The starting design was an 84-residue helical minibinder that had no reliably predicted way of sitting on its target, the probable D-glycero-D-manno-heptose-1,7-bisphosphate 7-phosphatase of Thermoplasma volcanium. All structures and binding effects described here were computed, not measured.

Target sequence: MKTLFIDRDGTINKDCPYCHNPSDLFIYPDAVDLLQRYQDDGFRIIIVTNQSGIGRGYFTESQFKEFSDFMNDKLKENGIVISAIYYCPHKPEDSCNCRKPETGLFSEVLEDYKVDIPSSIVVGDRNEIDGEFARRIKLPFRLLRH

Starting binder sequence: MEAEERLRELLRYFRANGLPRAAESFLRRLEEAAGASEARRQEIYRRNVRRYYNNNSEFFRERLGIPDEEAFYRWLERAAAARR

Each variant was built from the best design so far, called the reference, and compared with it.

N54F, in the binder's third helix, brought a large predicted gain in affinity over the starting design. With N54 there had been no dependable pose. F54 nestled against target F64, K65, S68, I85 and Y87, and also made a backbone hydrogen bond to K65. This patch offered aromatic and aliphatic surfaces, which presumably suited a broad nonpolar ring better than a small polar amide. The variant became the reference.

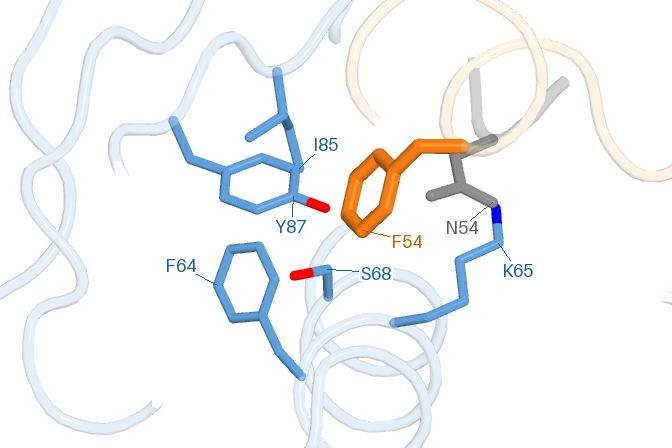
N54F is shown with the old side chain in gray, the new one in orange, and target F64, K65, S68, I85 and Y87 in blue. These views use one predicted model apiece and draw its polar contacts as dashes; the text counts only contacts that most of the models share.

With R50M, one turn earlier in that helix, the predicted interface was about as good as the reference's. Methionine lay against target Y87 and P89 just as arginine had, suggesting that this contact did not require a charge. New contacts elsewhere, including a salt bridge from binder R46 to target E61, brought no clear benefit, and R50 stayed.

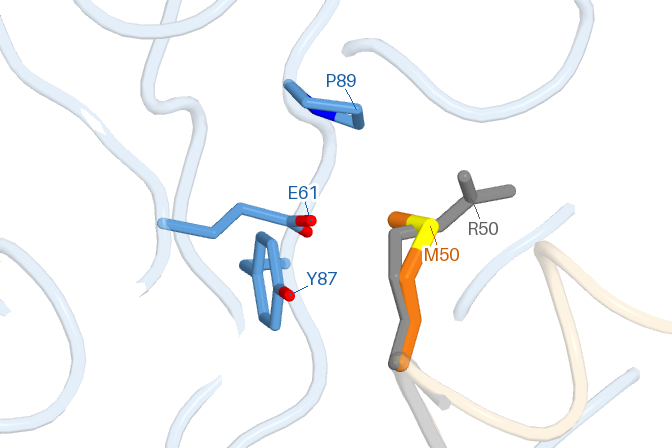
R50M is shown with target E61, Y87 and P89.

Relative to the reference, Y52F in the third helix was predicted to bind about the same. Removing the hydroxyl cost a hydrogen bond to target D112, although the ring still rested on that residue. Binder S25 picked up a hydrogen bond to D112, perhaps compensating, while binder R50 left target Y87 and P89. The change was not kept.

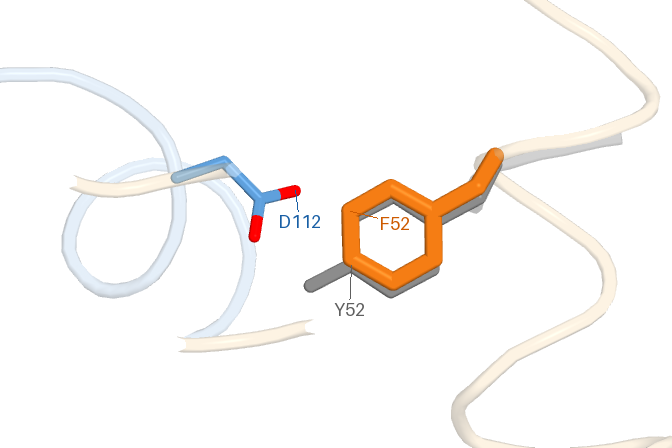
Y52F is shown beside target D112.

For the R50I variant, modelled binding was on par with the reference. The shorter, branched isoleucine gave up the packing on target Y87 and P89 and only grazed target E61. Meanwhile, binder R47 gained a hydrogen bond to target H90, and binder R51 added contacts with target Y86 and E108. Either the packing at position 50 mattered little or these neighbours made up for it. The reference stood.

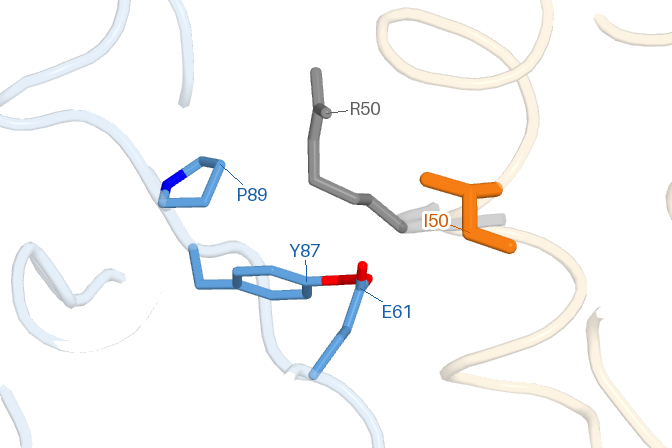
R50I is shown with target E61, Y87 and P89.

Binding after A22K in the second helix, together with R50L and R51H in the third, was predicted to be worse than the reference's. K22 preserved alanine's contacts with target D112 and added a hydrogen bond to target Y113, while L50 scarcely reached target E61 and Y87. R51 had formed salt bridges with target E111 and D112, whereas H51 offered a hydrogen bond to D112 and packing on target Y86. A shorter, mostly neutral histidine may have suited this acidic patch poorly, but the three effects could not be separated. None of the changes was kept.

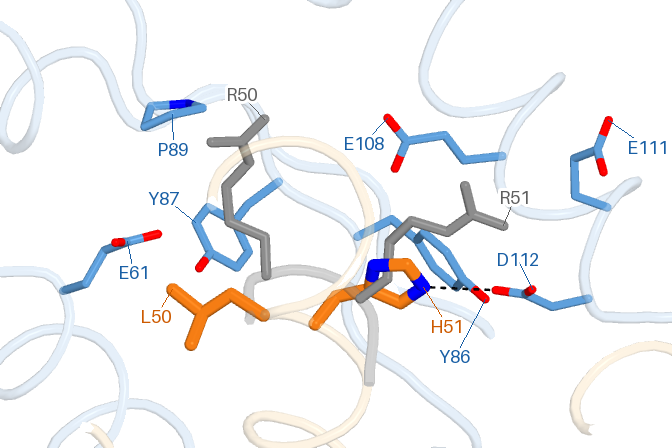
R51H and R50L are shown with target E61, Y86, Y87, P89, E108, E111 and D112.

A79L, in the fifth helix, registered as a predicted affinity gain. Neither alanine nor leucine made lasting contact with the target, so the contacts did not explain the result. Better packing within the binder was one possibility. L79 joined F54 in the reference.

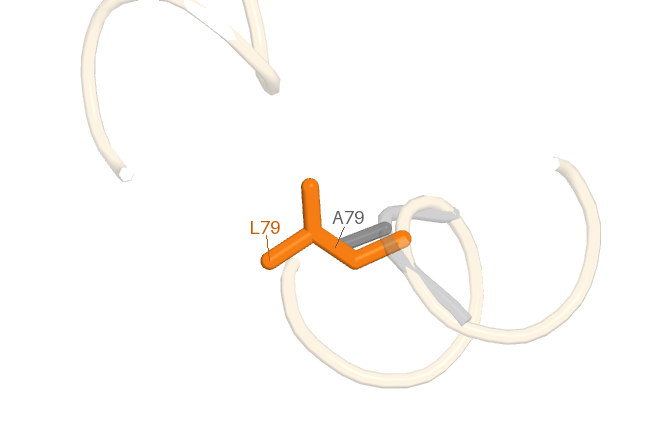
A79L is shown with no target residue near enough to draw.

With R29K in the second helix, plus R50L and R51K, the modelled interface was far worse than the reference's. K29 kept the salt bridge to target E111, but L50 largely withdrew from target Y87 and P89. K51 paired with target E108 and D112, where arginine had paired with E111 and D112. Binder A22 lost its backbone hydrogen bond to target D112, binder R47 lost its salt bridge to target E108, and binder R61 approached the similarly charged target K65. Conserving the charges at positions 29 and 51 had not sufficed, and the variant was set aside.

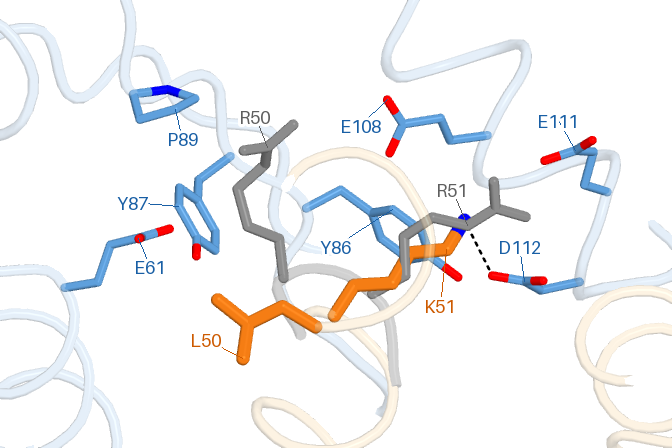
R51K and R50L are shown with target E61, Y86, Y87, P89, E108, E111 and D112.

Compared with the reference, R29K alone was expected to bind about equally well. Lysine maintained the salt bridge to target E111, and the bridge from binder R47 to target E108 disappeared at no evident cost. This pointed to positions 50 and 51 as the likelier source of the preceding loss. Because position 50 had tolerated other nonpolar residues, R51 was the stronger suspect, its broad guanidinium group being well suited to engaging neighbouring carboxylates. R29 was retained.

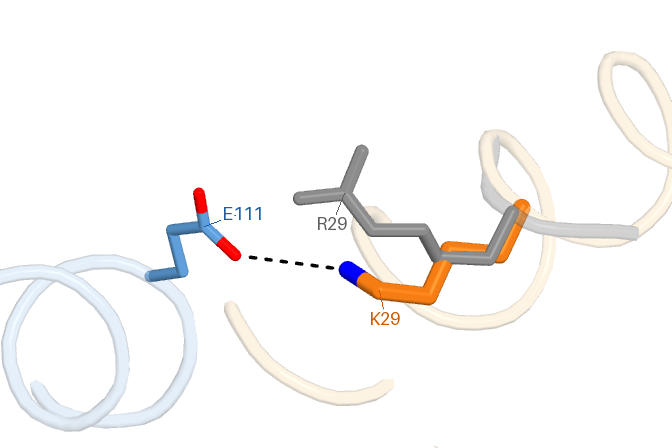
R29K is shown beside target E111.

The G35R variant, altered in the second helix, had predicted binding on par with the reference. Neither residue engaged the target steadily, so the added charge apparently found no partner. Binder R50 and R51 gained contacts with target E61 and E108, respectively, without a clear benefit, and G35 stayed.

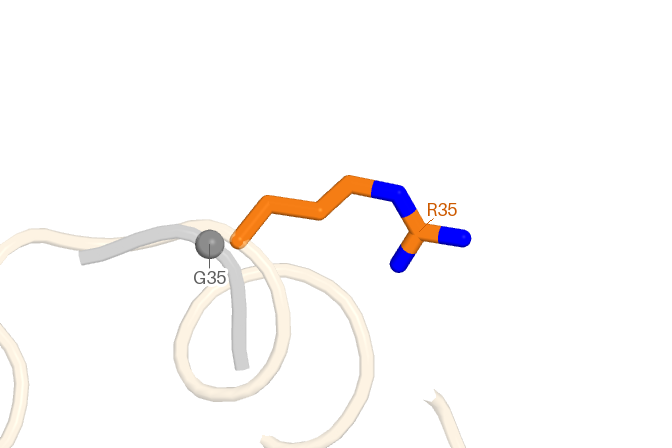
G35R is shown with no target residue within drawing range.

After R8E in the first helix, S25N in the second and N55Q in the loop following the third, computed binding was far worse than the reference's. R8 had made no steady target contact. S25, however, had hydrogen-bonded to the backbone of target E111, while N55 had bonded to the backbone of target I85 and rested on target A84. The variant could no longer be placed reliably. Bonds to a backbone demand precise reach, so lengthening either side chain could have spoiled the fit, though no single change could be blamed. The set was discarded.

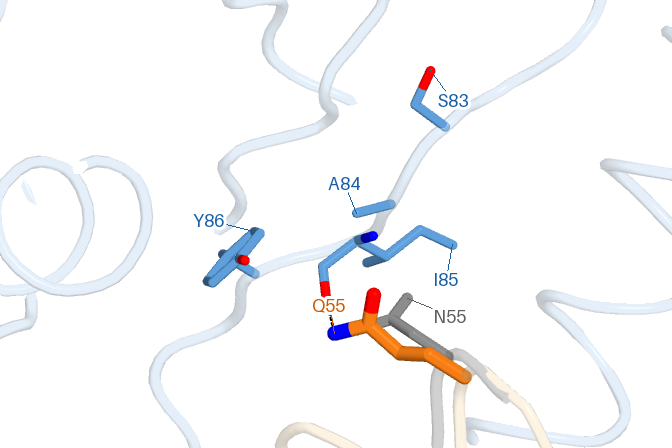
N55Q is shown with target S83, A84, I85 and Y86.

N55Y on its own produced a large predicted loss of affinity. Asparagine had fitted against the target strand at A84 and I85, whereas tyrosine left the binder without a trustworthy pose. A bulky ring probably could not reproduce the small amide's close fit and hydrogen bond. N55 remained.

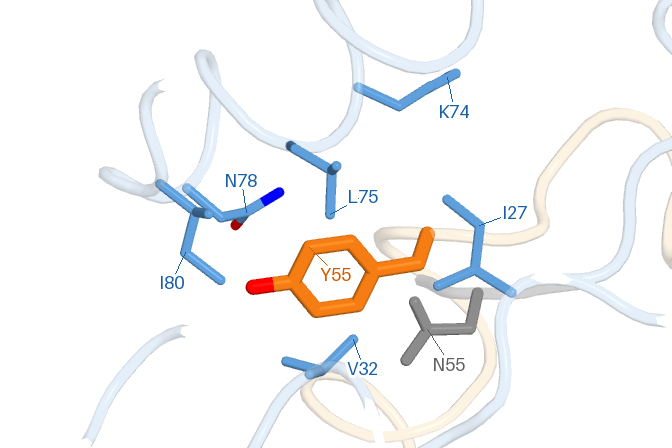
N55Y is shown with the reference binder overlaid on the variant's pose, near target I27, V32, K74, L75, N78 and I80.

The interface with F54V was predicted to be far worse than the reference's. Phenylalanine had spanned the target helix bearing F64 and the strand bearing I85 and Y87; with valine, no convincing pose emerged. Since valine is also nonpolar, and asparagine had likewise given no settled pose, the site seemed to need the ring's size and shape as well as hydrophobicity. F54 was kept.

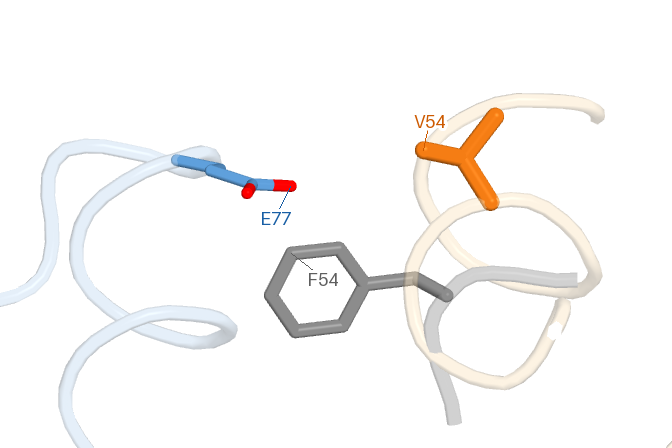
F54V is shown with the reference binder overlaid on the variant's pose, near target E77.

Relative to the reference, R8E combined with the fifth-helix changes E69S and Y73L was predicted to bind slightly better. None of these positions touched the target consistently before or after, leaving the gain unexplained by contacts and its source unassigned. That R8E was tolerated here made S25N or N55Q the likelier cause of the earlier loss. All three changes entered the reference.

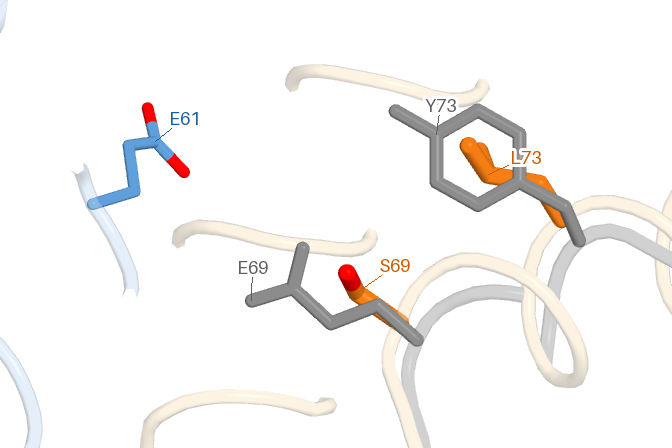
E69S and Y73L are shown with target E61.

When R29K was made in this updated reference, predicted binding stayed about level. Lysine again paired with target E111, suggesting that either positive side chain could serve. The hydrogen bond from binder S25 to target E111 and the salt bridge from binder R47 to target E108 both vanished without a clear penalty. The change was not adopted.

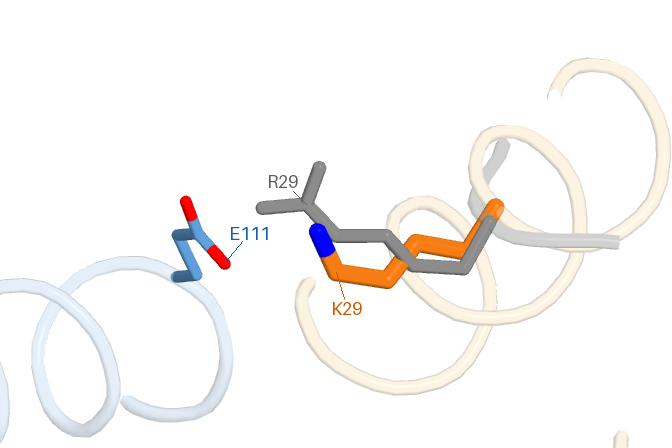
R29K is shown next to target E111.

The best design overall therefore carried R8E, N54F, E69S, Y73L and A79L. It had a confidently modelled interface and was predicted to bind far better than the start.

Final binder sequence: MEAEERLEELLRYFRANGLPRAAESFLRRLEEAAGASEARRQEIYRRNVRRYYFNNSEFFRERLGIPDSEAFLRWLERLAAARR

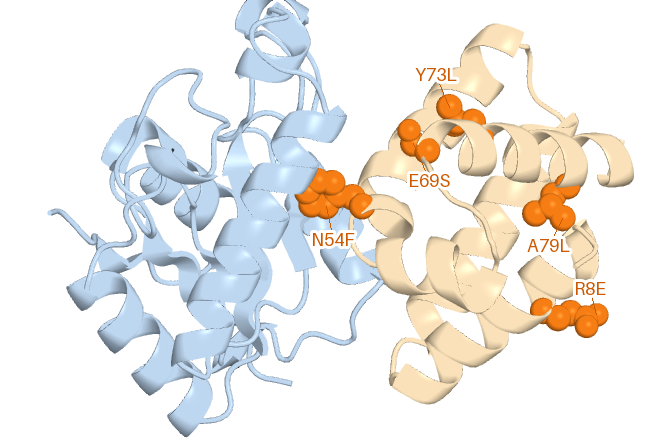
The whole final complex is shown with the target in pale blue, the binder in pale orange, and side chains that differ from the start as orange spheres.

Above all, the predictions favored a large aromatic side chain, phenylalanine, at binder position 54 against target F64, I85 and Y87, with a compact asparagine at 55 bonding to the target strand's backbone. They also favored positive charge facing target E111 and D112: arginine or lysine at binder position 29, and probably arginine at 51, although that residue was never changed alone. Binder position 50 accepted arginine, methionine or isoleucine, and 52 accepted tyrosine or phenylalanine. Away from the interface, leucine at 79 helped, as did the combined changes at 8, 69 and 73 to a slight degree. The changes to avoid, by these predictions, were shrinking residue 54, putting bulk at 55, and replacing the arginines at 50 and 51 together.